How a VH/VL pair can grip YchF: working through substitutions at the interface

The target is YchF, a ribosome-binding ATPase from Salmonella enterica; the stretch used here may be only one domain of it. The binder is an antibody Fv, with residues numbered straight along each chain.

Target sequence: MRTFFTAGSDEDRAWTFHAGYKAPQAAGVIHTDFEKGFIKAEVYNCEDLFLYKTEQKVKEAGKLRMEGKEYVVQDGDIMHFRFNV

Starting VH and VL: VH: QVQLVQSGAEVKKPGSSVKVSCKASGGNFSIYAYGWVRQAPGQGLEWVGSVLLVLGTTNYARKFQGRVTITADKSSNIAYMELTSLRFEDTAVYYCARTGDKYLTIVAGASTDPFEVWGQGTTVTVSS VL: QSALTQPPSASGSPGQSVTISCTGTYNDVVYYEYLSWYQQHAGKVPKLMIFEVNQRPSGVPDRFSGSKSGNTASLTVSGLQAEDEADYYCSSFIFSSGSTVFGGGTKLTVL

A model of the two together, with the target as the first chain:
């Protein structure tokens, strides 16, 4: 079991997932309708947040990545999602 | 047709509380974010707070922290905003607003999407 | 004081272009990718005109356009019409707090 985050390192926003999950499957952990509705994720790892201190600096360093349906989620990923509603 | 219908005007005394309701029709109530935006007479728009139901999170503007509670009842499709310890400067029109029908974007545990659907507003007058 | 600063007023004659600015008070606070503009006629509810800096919702005329440069976003209204007379508000997301903020508003007068 692995963990991704939707609000940085805030424990209230940590989500457990199986290794090998792609981004839509990870979105489905949040809400079952979000797997089918997945559009994209913006992703960085908590290791980069530790190094750069803020998301803005992570983004400026080029570490905030736009990822699609085939992205395999990594342990410690911090993810921003967009879904069809 | 999506509509947000708010409760009626309120006249309150300083130090009391008000709870404004916002009934949503159309769409799937629980997949949107609902925000509360107020406008004092002759003044601009001021965000009070929002609820994002899929995560169960609320966010409040700092000036309202400790005085505002935003909730929702999924069974009735009603969002609420309660403001306590009312002051004269809380006199305003209070709008509820909902994000649009195309997509939901989640950043830092909150929706970043704009408000596309607005209620008619609820006038709250704080008067002694 | 708002984290987004707008001029209190702007004006133009019919057919002209008018630009309304929205400047972040602190560069690192405002997450400009999620900047929106709202139009509000007197006595009416706000209407979304622009989102994500430069995107128009369906039904908004293309004479309304948005852009940004640095910490300043701009709403441009070209081919100004009498019906464009309204208050205009920018709004954005504050990443650090998960908050939304509105600018102070700009009253646009059509001369």
């Amino acid at each position: 079991m692995r963990t991704f985050f939707t609000a940085g390192s805030d424990e209230d926003r940590a989500w457990t997932f199986h290794a090998g999950y792609k981004a839509p499957q990870a979105a489905g952990v949040i809400h079952t309708d979000f797997e089918k509705g997945f559009i994209k994720a913006e992703v960085y790892n908590c290791e980069d947040l530790f190094l750069y201190k803020t998301e803005q600096k992570v983004k400026e360093a080029g570490k905030l990545r736009m990822e699609g349906k085939e992205y395999v989620v990594q342990d410690g990923d911090i993810m921003h999602f967009r879904f069809n509603v | 047709q999506v509509q947000l219908v708010q409760s009626g005007a309120e006249v309150k005394k300083p130090g009391s509380s008000v709870k404004v309701s916002c009934k949503a029709s159309g769409g799937n109530f629980s997949i949107y974010a609902y925000g509360w935006v107020r406008q004092a007479p002759g003044q601009g728009l001021e965000w009070v707070g929002s609820v994002l139901l899929v995560l169960g999170t609320t966010n409040y503007a700092r000036k309202f922290q400790g005085r505002v509670t935003i909730t929702a009842d999924k069974s009735s499709n009603i969002a609420y905003m309660e403001l306590t310890s009312l002051r004269f400067e809380d006199t305003a029109v209070y709008y509820c607003a909902r994000t649009g029908d195309k997509y939901l974007t989640i950043v830092a545990g909150a929706s970043t999407d704009p408000f596309e659907v607005w209620g008619q507003g609820t006038t709250v007058t704080v008067s002694s | 004081q708002s984290a987004l600063t707008q001029p209190p007023s702007a004006s133009g004659s019919p057919g002209q272009s008018v630009t309304i600015s929205c400047t972040g008070t602190y560069n690192d606070v405002v997450y400009y990718e999620y900047l929106s503009w709202y139009q509000q006629h007197a006595g009416k509810v706000p209407k979304l005109m622009i989102f994500e800096v430069n995107q128009r919702p369906s039904g908004v005329p293309d004479r309304f356009s948005g852009s940004k440069s640095g910490n300043t976003a701009s709403l441009t209204v070209s081919g100004l019409q009498a019906e464009d007379e309204a208050d205009y508000y920018c709004s954005s997301f504050i990443f650090s707090s998960g908050s939304t903020v509105f600018g102070g508003g700009t009253k646009l007068t059509v001369l």

The starting design sits with its long CDR-H3 along an exposed target strand. Backbone hydrogen bonds from VH Lys102, Leu104 and Ile106 pair with the target's Val85, Phe83 and Phe81, and VH Gly109 makes another with the target's Thr6. Around that, VH Ile31, Val54 and Leu55 cover the target's Val85, Phe34 and Trp15. VL is the more charged side: Glu33 forms a salt bridge with the target's Lys59, Glu52 forms one with its Arg82, and Phe95 lies against its Glu55. All of this is computed, not measured: one structure prediction model supplied the poses, and its own rating of each interface decided how every variant fared. Whether any of these designs binds in reality is unknown. Each trial altered the template, meaning the best-rated design up to that point.

1. The first trial was VL F95M, in CDR-L3. In the template, Phe95 packed against the target's Glu55. Predicted affinity was higher with the substitution, so Met95 was carried forward. The new side chain still rested on Glu55, while VL Glu33 no longer sat close to the target's like-charged Glu42. A likely reason is that methionine, slimmer and more flexible than phenylalanine, fits more easily along the carbon chain of a glutamate.

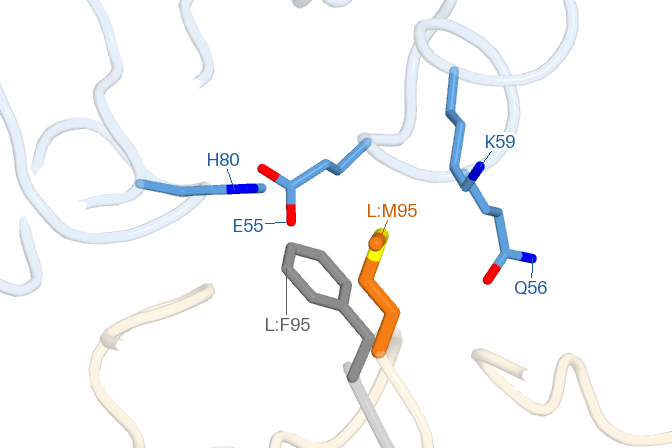
Close-up of VL F95M, with the old side chain in gray, the new one in orange and the target's Glu55, Gln56, Lys59 and His80 in blue. Only one of the repeated predictions is pictured each time, with dashes for its possible hydrogen bonds; only those that persist from model to model count as bonds in the text.

2. Next came VH Y103Q, in the middle of CDR-H3. Tyr103 lay across the target's Ile39 and Arg82. The substitution was disfavored by the calculation, and the template kept its tyrosine. Gln103 held on to Arg82 but lost Ile39. Glutamine has no aromatic ring and is more polar, which probably makes it a poorer partner for an isoleucine.

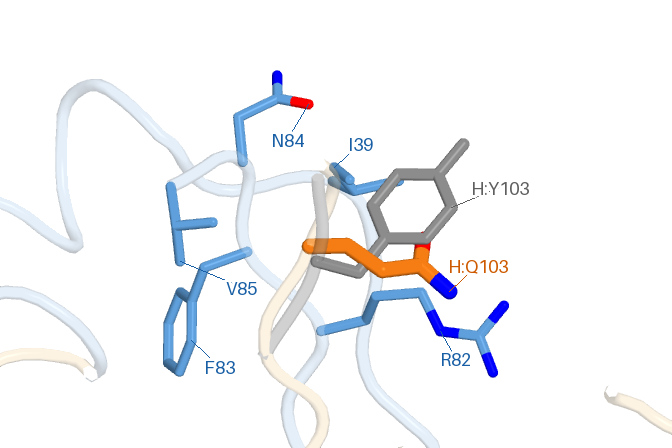
Close-up of VH Y103Q, showing the target's Ile39, Arg82, Phe83, Asn84 and Val85.

3. This trial was VH S30D, in CDR-H1. Ser30 had no lasting contact with the target, though its neighbor Ile31 did. The variant came out ahead in the prediction, and Asp30 joined Met95 in the template. Asp30 touched the target's His31 only lightly, but VH Ile31 now packed against that histidine too. An acidic residue near a histidine, which can carry positive charge, is a plausible source of the gain.

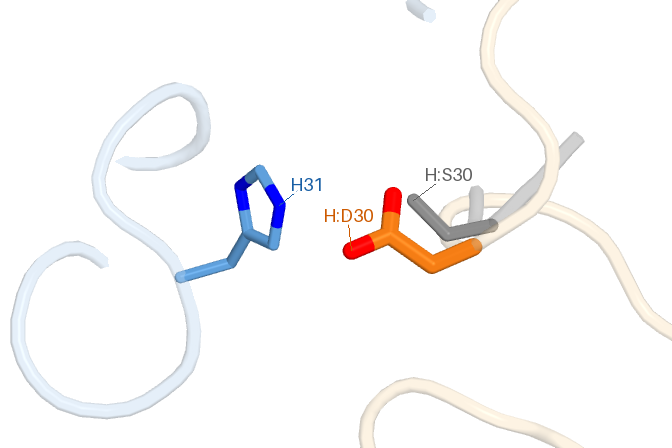
Close-up of VH S30D, showing the target's His31.

4. VH K102H was tried at the start of the CDR-H3 stretch that runs along the target strand. Lys102 contributed through its backbone, hydrogen bonded to the backbone of the target's Val85. Predicted affinity was lower, and the lysine stayed. His102 merely grazed the target's Asn84 and Val85, and the backbone hydrogen bond was gone. The loss of that bond probably explains the drop, although the contacts don't show why histidine disturbed it.

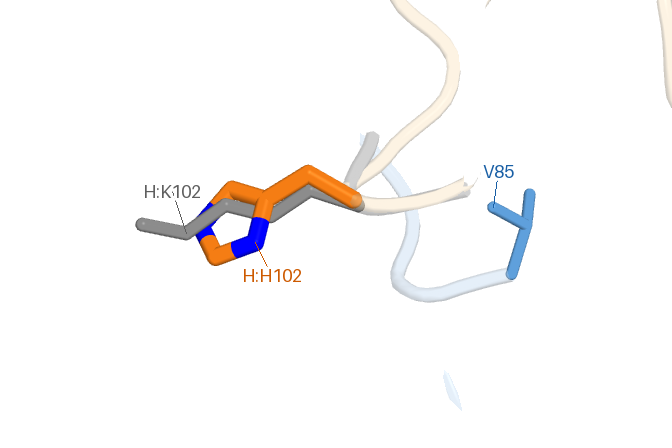
Close-up of VH K102H, showing the target's Val85.

5. Two positions along the same loop, the substitution was VH L104K. Leu104 packed on the target's Phe34 and Phe83 and also paired with Phe83 through its backbone. The result was much lower predicted affinity, so the template was unchanged. The model could not place Lys104 with any confidence, so its contacts can't be described. The likely problem is a positive charge put where a greasy side chain had been resting between two phenylalanines.

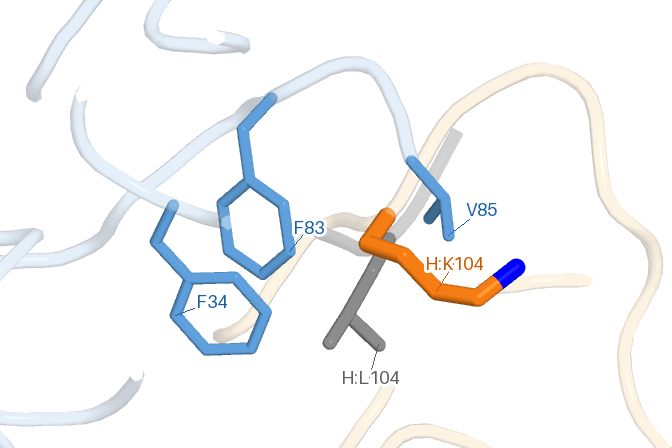
Close-up of VH L104K, showing the target's Phe34, Phe83 and Val85.

6. VH Y103E returned to the tyrosine that covers the target's Ile39 and Arg82, this time bringing in a negative charge. It was strongly disfavored by the calculation, and Tyr103 remained. On paper the new contacts look good: Glu103 still packed on both residues and formed a salt bridge with Arg82. Elsewhere, VH Leu55 lost its packing on the target's Thr6. As with glutamine, the aromatic ring was gone, and the salt bridge evidently did not make up for it in the prediction.

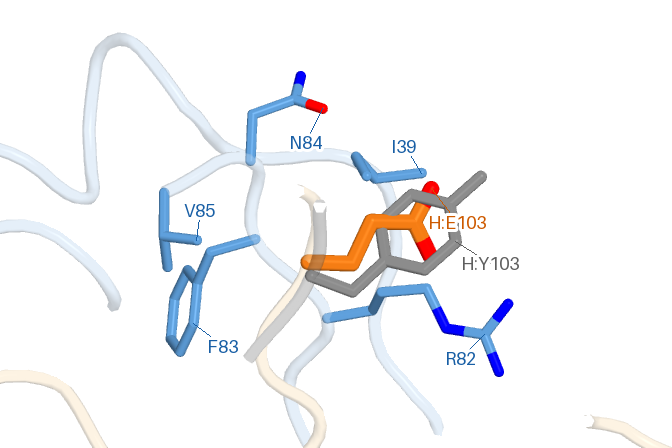
Close-up of VH Y103E, showing the target's Ile39, Arg82, Phe83, Asn84 and Val85.

7. On the light chain, VL E52R reversed a charge in CDR-L2. Glu52 formed a salt bridge with the target's Arg82. The variant came out far behind in the prediction, and the glutamate was kept. Arg52 ended up near Arg82, positive beside positive, and the separate salt bridge between VL Glu33 and the target's Lys59 disappeared as well. Trading attraction for repulsion is the simplest explanation.

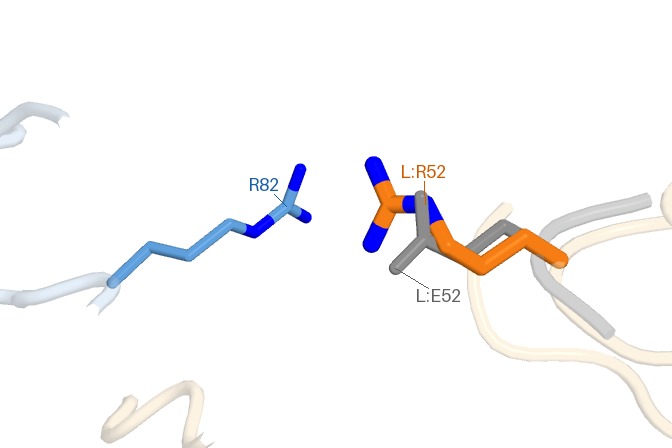
Close-up of VL E52R, showing the target's Arg82.

8. VL Y31D changed a busy residue in CDR-L1. Tyr31 hydrogen bonded to the target's Glu42 and Lys59 and also packed on Lys59. Despite that, the substitution was favored by the calculation, and Asp31 entered the template alongside Met95 and Asp30. Asp31 itself made no lasting contact. Elsewhere, the backbone of VH Ala108 gained a hydrogen bond to the target's His80, while VL Glu33 again came close to the like-charged Glu42. These contacts don't really explain the improvement; a general pull between the new negative charge and nearby Lys59 is possible, but unproven.

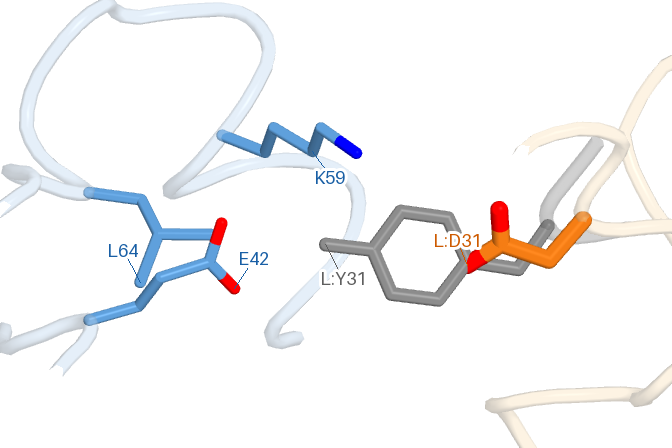
Close-up of VL Y31D, showing the target's Glu42, Lys59 and Leu64.

9. VL Y34R was also in CDR-L1. Tyr34 only brushed the target's Glu42 and Arg82. Even so, predicted affinity was much lower with arginine, and Tyr34 stayed. Arg34 sat close to Arg82 with the same charge, and the VH Ala108 backbone hydrogen bond to His80 was lost. Repulsion between the two arginines is the likely cause, in keeping with what happened at VL position 52.

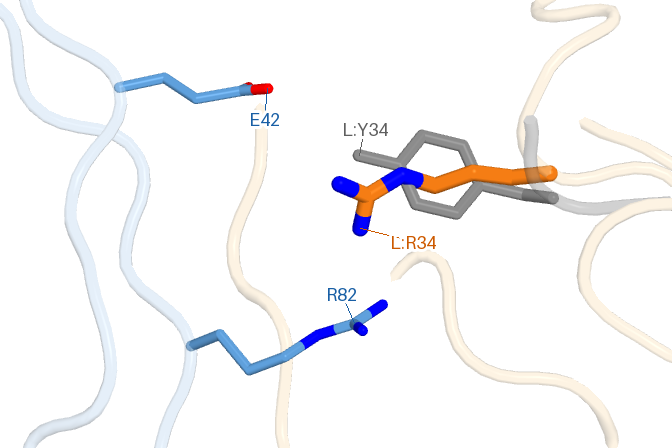
Close-up of VL Y34R, showing the target's Glu42 and Arg82.

10. VH T105A trimmed a small polar side chain in CDR-H3. Thr105 hydrogen bonded to the target's Arg82. The calculation rated the variant far below the template, which therefore held. No reliable placement came out for Ala105, so there are no new contacts to report. Alanine has no hydroxyl group, so a lost polar interaction with Arg82 is a reasonable guess.

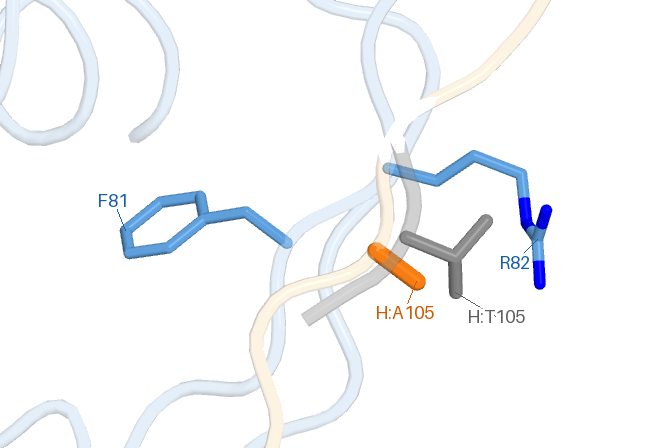
Close-up of VH T105A, showing the target's Phe81 and Arg82.

11. VH A108N added a larger, polar side chain near the end of CDR-H3. Ala108 used its backbone to hydrogen bond to the target's His80. Predicted affinity was essentially unchanged, and the template kept alanine. Asn108 lost that hydrogen bond but made light contact with the target's Thr6, Ala7, Gly8, Ser9, Glu55 and His80. The new touches may roughly have offset the lost bond.

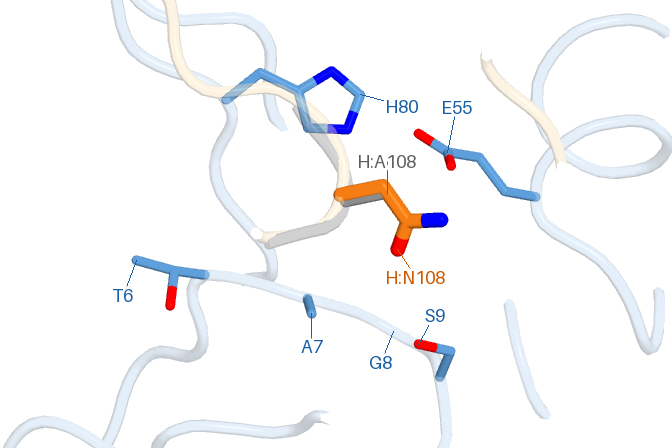
Close-up of VH A108N, showing the target's Thr6, Ala7, Gly8, Ser9, Glu55 and His80.

12. VH T57K was made in CDR-H2, where Thr57 had no lasting contact with the target. The prediction put the variant level with the template, so it was not adopted. Lys57 just reached the target's Glu11. The charges are opposite, but no salt bridge formed, so the attraction was probably too weak to matter.

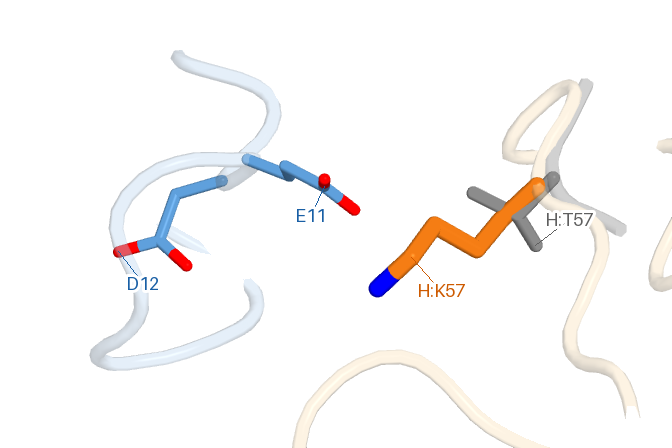
Close-up of VH T57K, showing the target's Glu11 and Asp12.

13. VH V107I enlarged a CDR-H3 side chain by a single carbon. Val107 packed on the target's His80. The variant came out behind in the prediction, and valine stayed. Ile107 still packed on His80, but the neighboring Ala108 backbone hydrogen bond to the same histidine was lost. The extra bulk may have nudged the loop out of its best position.

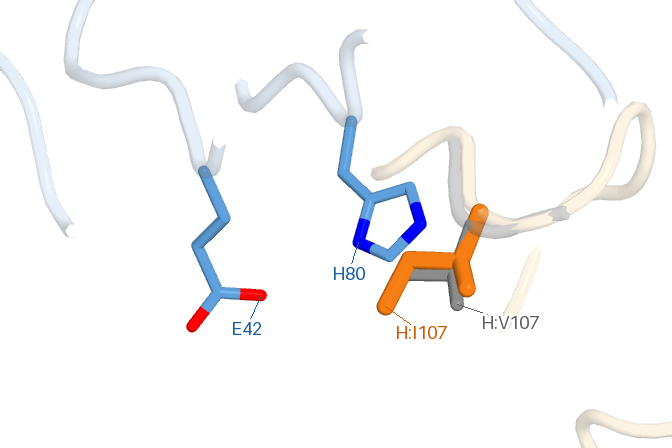
Close-up of VH V107I, showing the target's Glu42 and His80.

14. VH V107G went the other way at that position, removing the side chain that covered the target's His80. This was heavily disfavored by the calculation, and Val107 remained. Gly107 hardly met His80, and the Ala108 backbone hydrogen bond was lost again. VL Met95 moved onto His80, evidently without making up the difference. Glycine offers no side chain to pack with, which is probably the main cost.

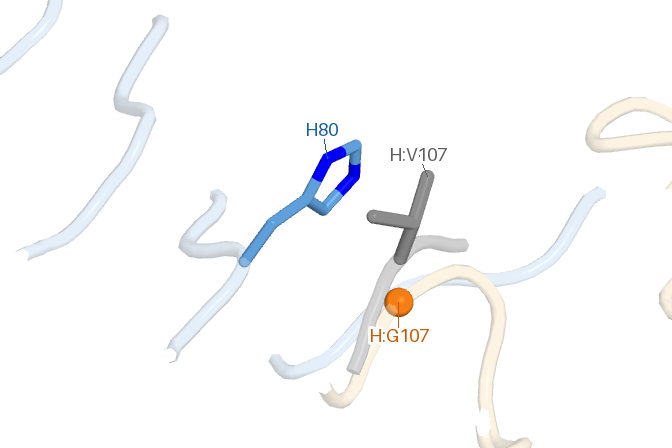
Close-up of VH V107G, showing the target's His80.

15. VL E33W replaced the CDR-L1 glutamate that formed a salt bridge with the target's Lys59 while sitting near its like-charged Glu42. Predicted affinity fell sharply, and Glu33 was kept. Trp33 found no lasting contact, and the VH Ala108 backbone hydrogen bond to His80 vanished too. Losing the negative charge opposite Lys59 is the likeliest reason.

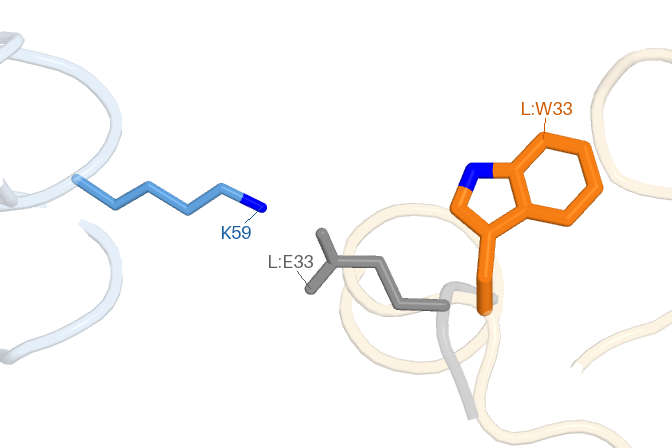
Close-up of VL E33W, showing the target's Lys59.

The overall best is therefore the template left by trial 8: the starting design plus VL F95M, VH S30D and VL Y31D. Its predicted affinity is far higher than that of the start.

Final VH and VL: VH: QVQLVQSGAEVKKPGSSVKVSCKASGGNFDIYAYGWVRQAPGQGLEWVGSVLLVLGTTNYARKFQGRVTITADKSSNIAYMELTSLRFEDTAVYYCARTGDKYLTIVAGASTDPFEVWGQGTTVTVSS VL: QSALTQPPSASGSPGQSVTISCTGTYNDVVDYEYLSWYQQHAGKVPKLMIFEVNQRPSGVPDRFSGSKSGNTASLTVSGLQAEDEADYYCSSFIMSSGSTVFGGGTKLTVL

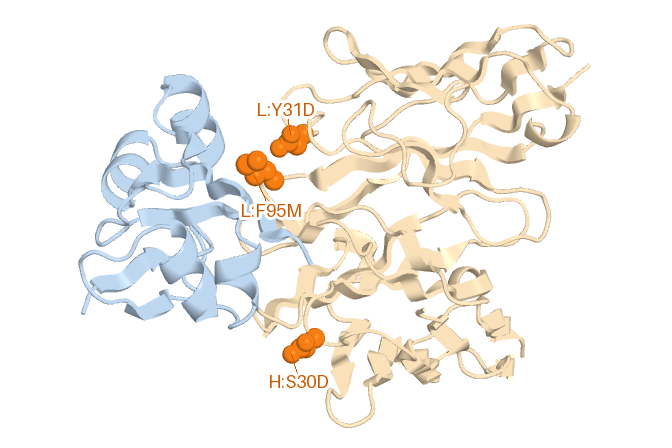
The whole final complex, with the target in pale blue, the binder in pale orange and the side chains that differ from the start as orange spheres.

What does this target want from a binder? The predictions favor a CDR-H3 that pairs with the strand from Phe81 to Val85 and keeps its side chains matched to what lies beneath. That means a greasy leucine at VH 104 against Phe34 and Phe83, an aromatic tyrosine at VH 103 over Ile39 and Arg82, threonine at VH 105 by Arg82, and valine at VH 107 on His80, where both a larger and a smaller residue did worse. Lysine at VH 102 was preferred to histidine, apparently for the sake of its backbone bond.

On the light chain, the predictions favor glutamates at VL 33 and 52, facing Lys59 and Arg82, and methionine over phenylalanine at VL 95. Aspartate is preferred at VL 31 and VH 30, though the reason is unclear at the first and tentative at the second. VH 57 and VH 108 tolerated the one change tried at each.

The things to avoid are positive charge near Arg82 from the light chain, charge in place of VH Leu104, and giving up the VH Tyr103 ring, even for a salt bridge. VH Ile31, Val54 and Leu55 also cover greasy parts of the target, but they were never varied, so their importance is an inference from the pose alone.